# Minibinder variants against an N-acetyltransferase domain-containing protein

Target, an N-acetyltransferase domain-containing protein from Bilateria: MYQDCIVTECLQYPDFTCVVLYKKLIIGFGILVPDIGFEESYISFFLIRPEWRKAGIGTFMLYHLIQTSMGKDVTLHVSATNPALILYQKFGFKIEQFVQDFYDKYMTTGAKESRHALFLRLSR

Starting binder: NPKKRIEELKKEGVLMIPGGSLDADEFLDLVQELYDDIKKGVDKDEIYVASNAAELIALKKSQ

Modelled complex:
Amino acid sequence: MYQDCIVTECLQYPDFTCVVLYKKLIIGFGILVPDIGFEESYISFFLIRPEWRKAGIGTFMLYHLIQTSMGKDVTLHVSATNPALILYQKFGFKIEQFVQDFYDKYMTTGAKESRHALFLRLSR
Amino acid sequence: NPKKRIEELKKEGVLMIPGGSLDADEFLDLVQELYDDIKKGVDKDEIYVASNAAELIALKKSQ
């Protein structure tokens, strides 16, 4: 499910992805889709190993992905309860929309995450 | 200061590379490894930002 989307996007946008390594261990991965609309880009995946999430890797990855947008707006969805929201807001992302049940098709029964998303934009 | 933090991480041995700079099979293997490790904790962890960009693009085009 997510795996199929990841593979498809990695093959489609290899120059707009990042892989973060520590001593050959992958610790983070992100994809920016550069052409979702006029002057808009979209971060479709932003994954960090749990043990690295407070070490500044998110800042490192987000700074890089924003640069690859080449001045376009950067948009994303994030779970309403995801602590990464704090990171995005520190970069200047603004909440534009609450999207009810956005994650329903991606969530397993008993998941802790909110099924709802916030749609965020970094205006460039 | 993100630039200062980035330089600190580089000194600690953290490397960031574009996926396109890797051999395609190696790139996909690394991404699969990360996803599988994170997925092991999905019911216990709150941290995924994920969507299907193809679906989002199709929705925008149907406007």
């Amino acid at each position: 499910m997510y795996q199929d989307c990841i593979v498809t996007e990695c093959l489609q946008y290899p120059d707009f992805t990042c892989v973060v390594l520590y001593k050959k261990l992958i610790i983070g991965f992100g994809i920016l889709v550069p052409d979702i609309g006029f002057e808009e880009s979209y971060i479709s995946f932003f994954l960090i190993r749990p043990e690295w999430r407070k070490a500044g890797i998110g800042t490192f990855m987000l700074y890089h992905l924003i640069q690859t947008s080449m001045g376009k707006d950067v948009t994303l969805h994030v779970s309403a309860t995801n602590p990464a929201l704090i990171l995005y807001q520190k970069f200047g992302f603004k909440i534009e929309q609450f999207v009810q049940d956005f994650y329903d098709k991606y969530m397993t029964t008993g998941a802790k995450e909110s099924r709802h998303a916030l749609f965020l934009r970094l205006s460039r | 200061n993100p630039k200062k933090r980035i330089e600190e991480l580089k000194k600690e041995g953290v490397l960031m590379i574009p996926g396109g700079s890797l051999d395609a099979d190696e790139f996909l293997d690394l991404v699969q490894e990360l996803y599988d490790d994170i997925k092991k904790g999905v019911d216990k962890d709150e941290i995924y930002v994920a969507s299907n960009a193809a679906e989002l693009i199709a929705l925008k085009k149907s406007q």

All structures and binding outcomes here are computed predictions, not assay results.

## The binder's strand and flanking helices

The first variant makes M16L, I17A and K60L in the starting binder. Met16 lies against target Cys18, Val20, Phe60, Met61 and His64, Ile17 pairs backbones with target Val19, and Lys60 forms a salt bridge with target Glu40. The variant is predicted to grip less firmly than the template, the best design so far. It has no reliable pose, though smaller strand side chains may underfill the interface.

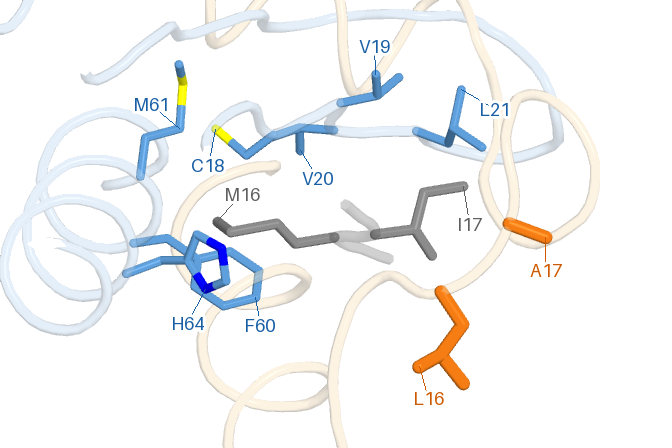
M16L and I17A overlaid on the earlier pose near target Val19 and Phe60, with old side chains gray, new ones orange and target residues blue. Each close-up shows one of several predicted models, with close polar atoms joined by dashes; the discussion ignores those that don't recur across predictions.

I17M, E33D, L34Q and S51L alter that strand residue, two helix 2 residues touching target Ile26, and a loop serine hydrogen-bonded to target Tyr42. The takeaway is that predicted binding deteriorates. No dependable pose emerges, but polar glutamine may suit Leu34's largely hydrophobic site poorly.

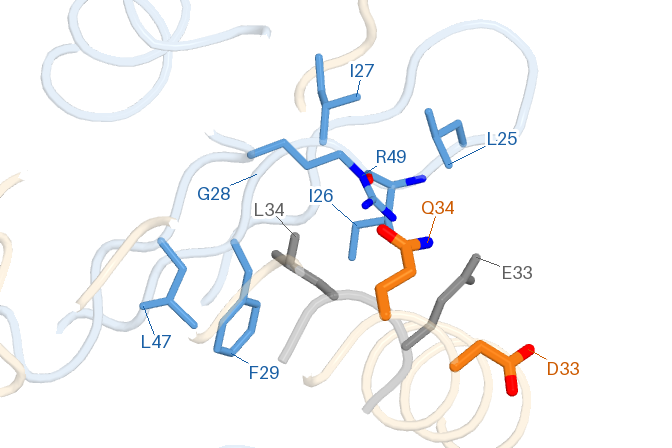
L34Q and E33D overlaid on the earlier pose near target Ile26, Phe29 and Arg49.

The binder is changed by P2E, G20N and E55D. Pro2 grazes target Thr59 and Tyr63, Gly20 bonds to the backbone of target Pro14, and Glu55 bonds to target Lys105 and Tyr106. No net effect on binding is predicted, so the template stays. Asn20 adds a hydrogen bond to target Asp15 while the shorter Asp55 loses both bonds, perhaps cancelling the gain.

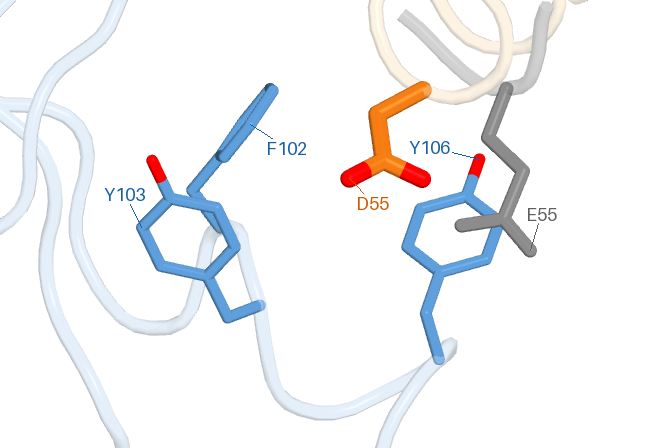
E55D near target Phe102, Tyr103 and Tyr106, with the old binder overlaid on the new pose.

L9Y, G13F, D37E and S51Y come next. Leu9 meets target Ile57 and Phe60, Gly13 skims target Tyr22, Asp37 pairs with target Arg49, and Ser51 contacts target Tyr42. In silico, this looks like a downgrade. The pose is uncertain, and the added rings may crowd the interface.

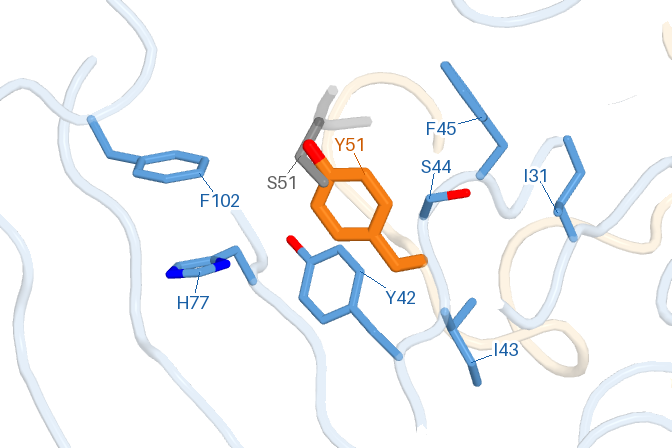
S51Y overlaid on the earlier pose near target Tyr42 and Phe102.

## The binder's loops and nearby helix positions

G20S and S51N replace the glycine beside target Pro14 and the serine against target Tyr42 and Phe102. The modelled hold is stronger, and this variant becomes the template. Ser20 keeps the backbone bond and adds a hydrogen bond to target Asp15, while Asn51 only brushes target His77. A small hydroxyl plausibly suits that carboxylate, but Asn20 made the same contacts without net benefit, so credit remains uncertain.

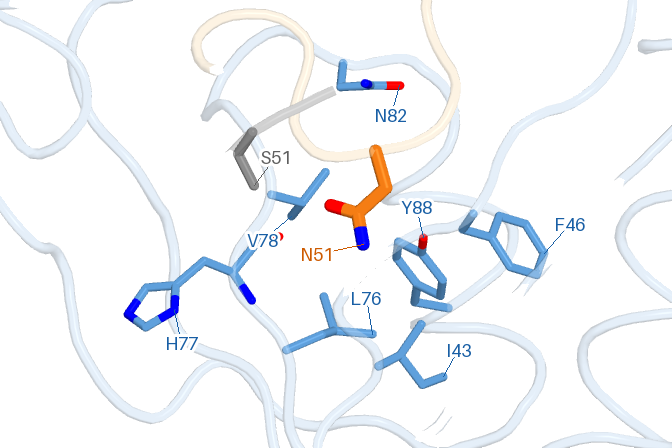
S51N near target His77 and Val78, with the old binder overlaid on the new pose.

Before K10I, L28Y and E55F, Lys10 rests on target Phe60, Leu28 covers target Val7, Cys10 and Leu11, and Glu55 now lacks a steady partner. Predicted binding goes down. In a shifted pose, Phe55 reaches target Phe102 and Tyr106, but Tyr28 retains only target Val7, suggesting that leucine fits this helix surface better.

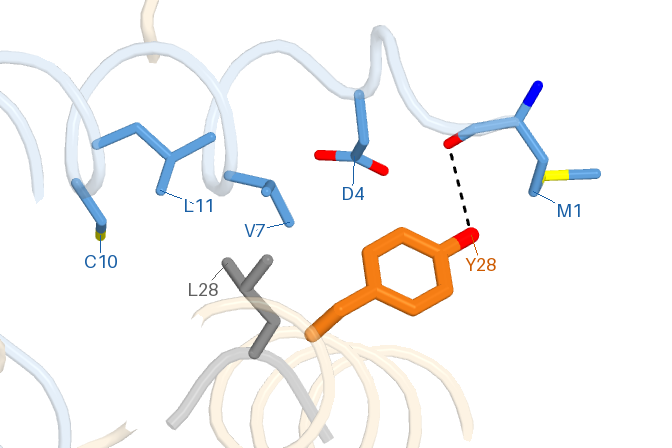
L28Y near target Val7, Cys10 and Leu11.

Y48F, A54P and L59Y change a loop tyrosine lying on target Arg53 and two helix 3 residues without stable contacts. They yield a binder predicted to grip more firmly, and all are kept. The pose moves, Phe48 bonds through its backbone to target Asn82 and Glu113, and binder Val49 meets target Arg53. Pro54 and Tyr59 gain no steady partners, so any contribution is probably indirect, perhaps through proline stiffening the helix start.

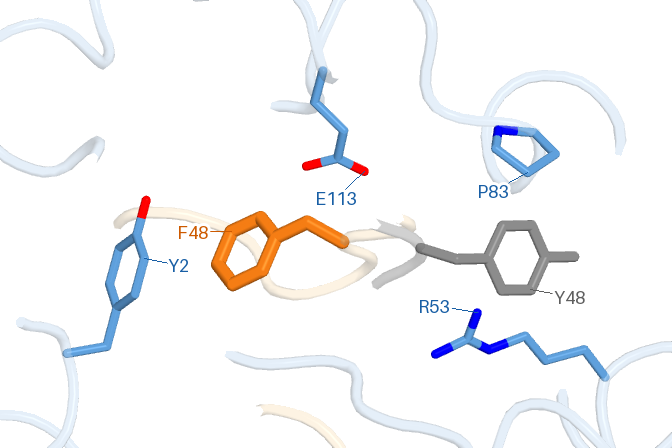
Y48F near target Arg53, Pro83 and Glu113.

## Helix 2 and the strand of the binder

L34F, I47E and V49D involve Leu34, which spans target Ile26 to Phe29, Leu47 and Arg49, and two loop residues near target Arg53. Here, computed binding deteriorates. Phe34 adds target Phe45 in a shifted pose, but both acids barely engage the target, and binder Leu28 loses packing. Charging the hydrophobic loop may be the cost.

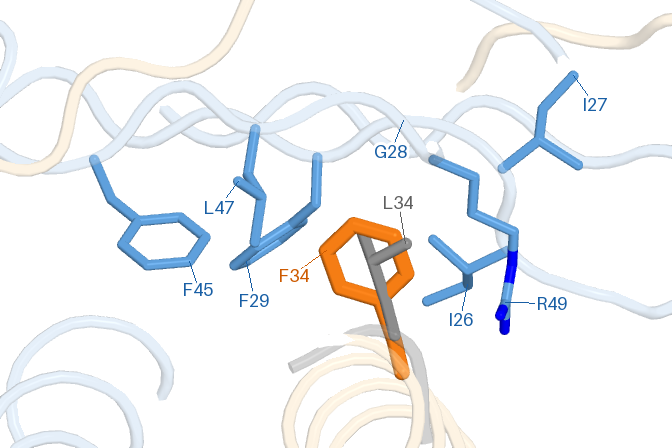
L34F near target Ile26, Phe29 and Phe45.

The template next receives L30F, L34Y, E46W and E55Y. Both leucines touch target Ile26, Glu46 touches target Lys112, and Glu55 is free. What follows is a large predicted impairment. The binder shifts, Phe30 takes over most of Leu34's site, Tyr34 keeps only target Leu47, and Ser20 loses target Asp15. So many large rings probably force the binder out of register.

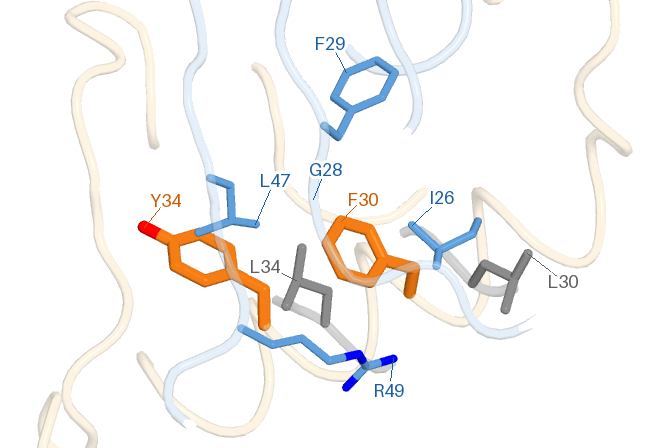
L34Y and L30F near target Ile26 and Leu47, with the old binder overlaid on the new pose.

L15D, M16Q and Y59S replace a strand leucine backbone-paired with target Leu21, the methionine against target Val20, Phe60 and Met61, and a tyrosine without steady contacts. The calculation suggests a major downgrade. Asp15 preserves the pairing, and Gln16 bonds to target His64 but loses target Met61. Burying an amide among hydrophobic residues is likely costly, and aspartate is a poor strand former.

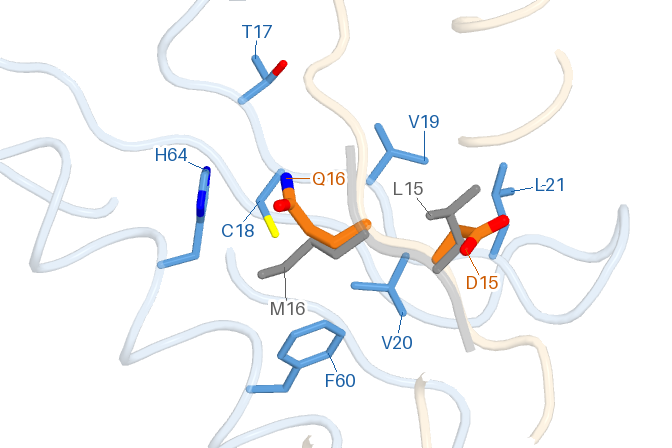
M16Q and L15D near target Val20, Leu21, Phe60 and His64.

In the template for R5K, E12R and I38R, Arg5 bonds to the backbone of target Ala55, Glu12 grazes target Tyr22, and Ile38 sits on target Leu47 and Ile48. The variant's predicted hold is weaker. Lys5 loses the bond and Arg38 hardly reaches target Leu47, consistent with a charged side chain replacing useful nonpolar packing.

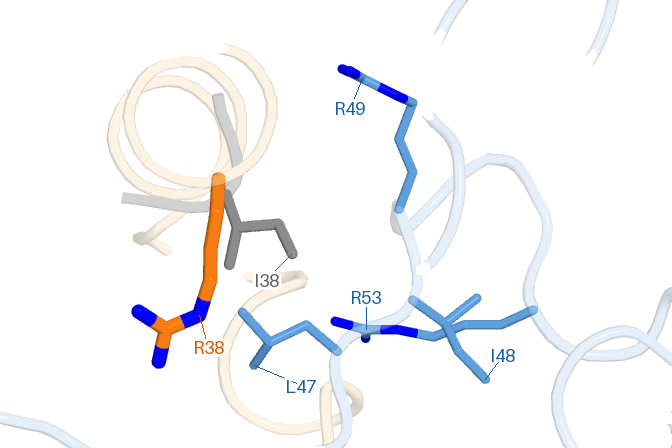
I38R near target Leu47, Ile48 and Arg49.

P2W, L30F and E33L change a proline skimming target Thr59 and two residues on target Ile26, with Glu33 also salt-bridged to target Arg49. Expected binding goes down sharply, with no trustworthy pose. Leucine cannot form that bridge, and Phe30 again accompanies a large loss, although neither mutation is isolated.

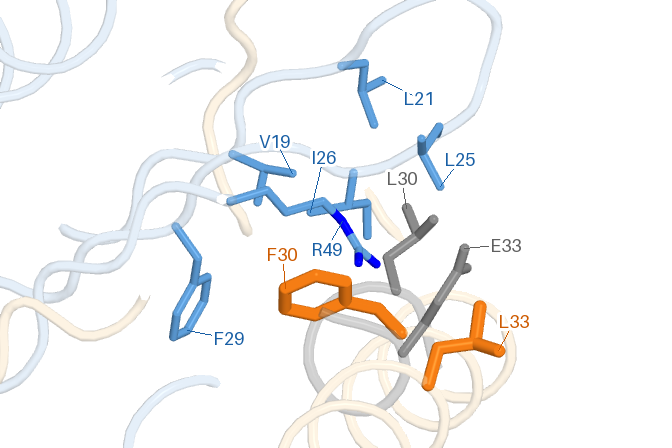
L30F and E33L near target Ile26 and Arg49.

S20G, L34F and V49P alter the residues contacting target Asp15, Phe29 and Arg53, respectively. The resulting binder is predicted to grip less firmly. Gly20 loses the bond to target Asp15, Pro49 moves onto target Leu47, and Phe34 trades target Ile27 and Gly28 for Phe45. The loss fits a useful role for Ser20 or Val49 without separating them.

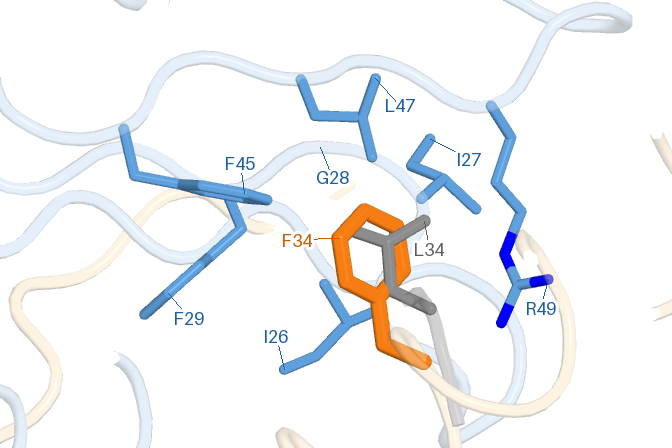
L34F near target Ile26, Phe29 and Phe45.

## Helix 3 and the edges of the interface

Y35F, E55I and K60L replace a tyrosine on target Tyr2, Gln3 and Ile6, and two charged residues now without steady partners. Predicted binding improves, and all three enter the template. As the pose shifts, Phe35 meets target Ile6 and Phe29, Ile55 nestles against target Phe45, Tyr103 and Tyr106, and Leu60 stays free. Isoleucine may fit this aromatic cluster better than the rings tried at position 55.

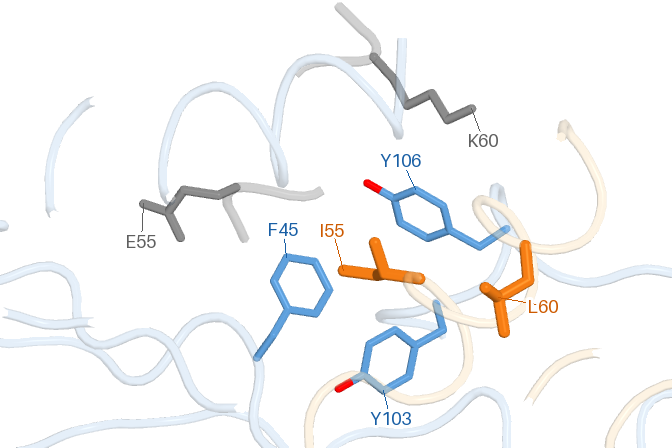
E55I and K60L with target Phe45, Tyr103 and Tyr106, the old binder overlaid on the new pose.

The binder is then changed by P2M, P18Y and G41A. Pro2 touches target Tyr63, Pro18 only grazes target Cys18 and His64, and Gly41 has no stable contact. Enhanced binding is predicted, and the set is retained. Met2 reaches target Thr59 and Phe91, while Tyr18 lies against target Cys18 and Thr68 and bonds to the backbone of target His64. Both plausibly fill unused surface, whereas Ala41 barely meets target Pro50.

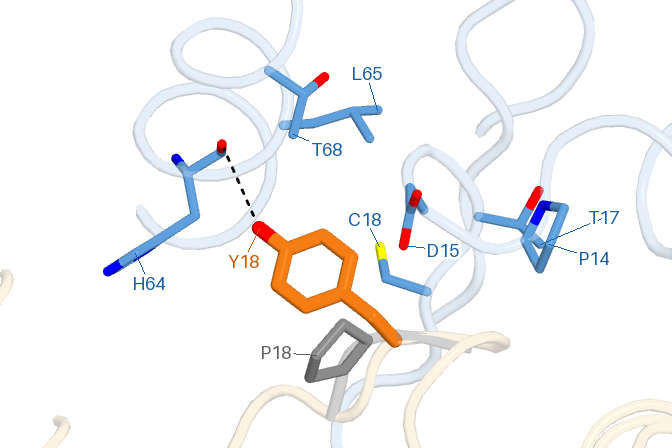
P18Y near target Cys18, His64 and Thr68.

K3E, L34F, F48I and A53L follow. Lys3 skims target Tyr63, Leu34 covers target Ile26 to Phe29 and Arg49, Phe48 touches target Leu47 and Pro50, and Ala53 touches target Glu113. In silico, this looks like an upgrade, and it becomes the template. Glu3 settles on target Tyr63, Phe34 adds target Leu47, and Ile48 and Leu53 keep target Pro50 and Glu113, respectively. Both earlier Phe34 variants also replaced Val49, so the ring's value may depend on its context.

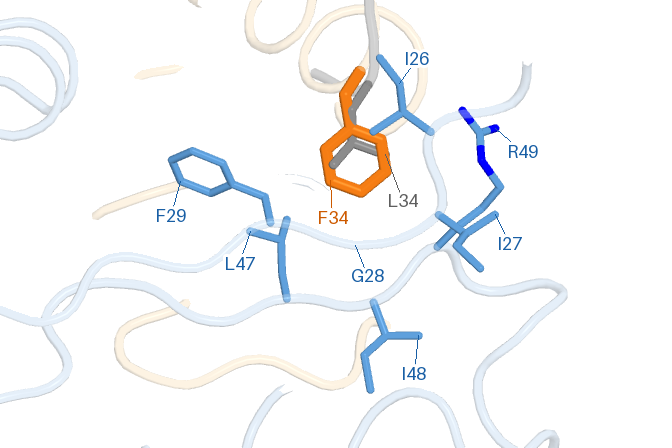
L34F near target Ile26, Phe29, Leu47 and Arg49.

E46F and I48T mutate two loop residues resting on target Pro50. The modelled hold is much weaker. Both keep that contact and Thr48 adds a bond to the backbone of target Ile48, while binder Phe34 loses target Arg49. These small changes do not explain so large a drop.

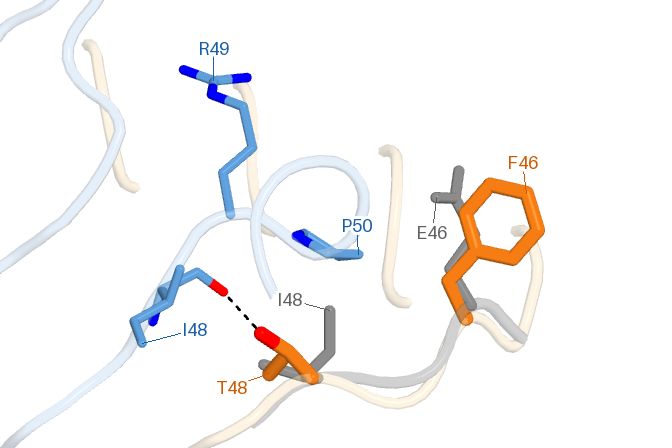
I48T and E46F near target Ile48, Arg49 and Pro50.

E12D and L53N replace a glutamate grazing target Tyr22 and the leucine on target Glu113. Predicted binding goes down steeply. Asp12 remains marginal, Asn53 turns to target Ser44 and Phe45, and binder Glu3 and Tyr18 lose interactions. The new backbone bond to target Ser44 may not repay the burial of a polar group.

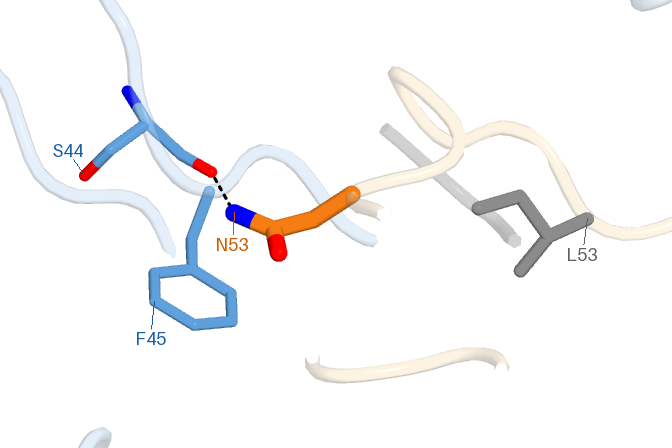
L53N near target Ser44 and Phe45, with the old binder overlaid on the new pose.

## The complete interface

The best design is the template completed by K3E, L34F, F48I and A53L. It has a confidently modelled interface and is predicted to bind far better than the starting binder.

Final binder: NMEKRIEELKKEGVLMIYGSSLDADEFLDLVQEFFDDIKKAVDKDEIIVANNLPILIAYLKSQ

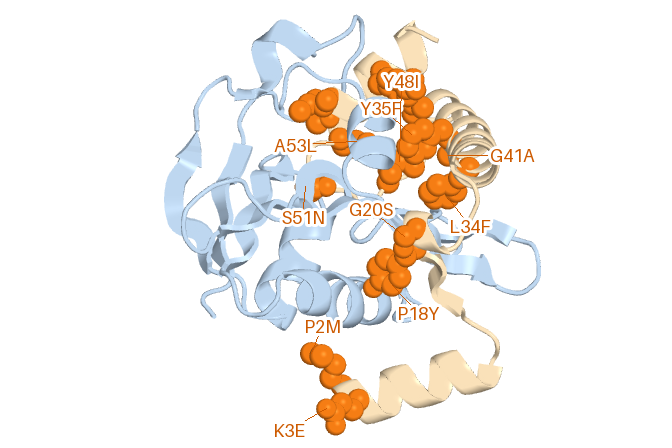
The final complex, with the target pale blue, the binder pale orange and side chains differing from the start as orange spheres.

The predictions favor a binder strand paired with target Val19 and Leu21, with hydrophobic Met16 beside it, Tyr18 reaching target His64, and Ser20 bonding to target Asp15. Binder Ile6, Leu9 and Val14 cover target Phe60. On helix 2, the models favor aliphatic Leu28, Leu30 and Ile38, with Phe34 and Phe35 against target Phe29 and Asp37 opposite target Arg49. Farther along, they favor nonpolar Ile48, Val49 and Leu53, with Ile55 in the target's aromatic cluster. Binder Asn51 and Asn52 supply hydrogen bonds around target His77 in the final model.

The predictions disfavor polar or charged replacements at binder positions 16, 38, 48, 49 and 53, and large rings at 28, 30 and 46. Because every variant combines mutations, these preferences are inferences, and an extra hydrogen bond alone does not ensure better predicted binding.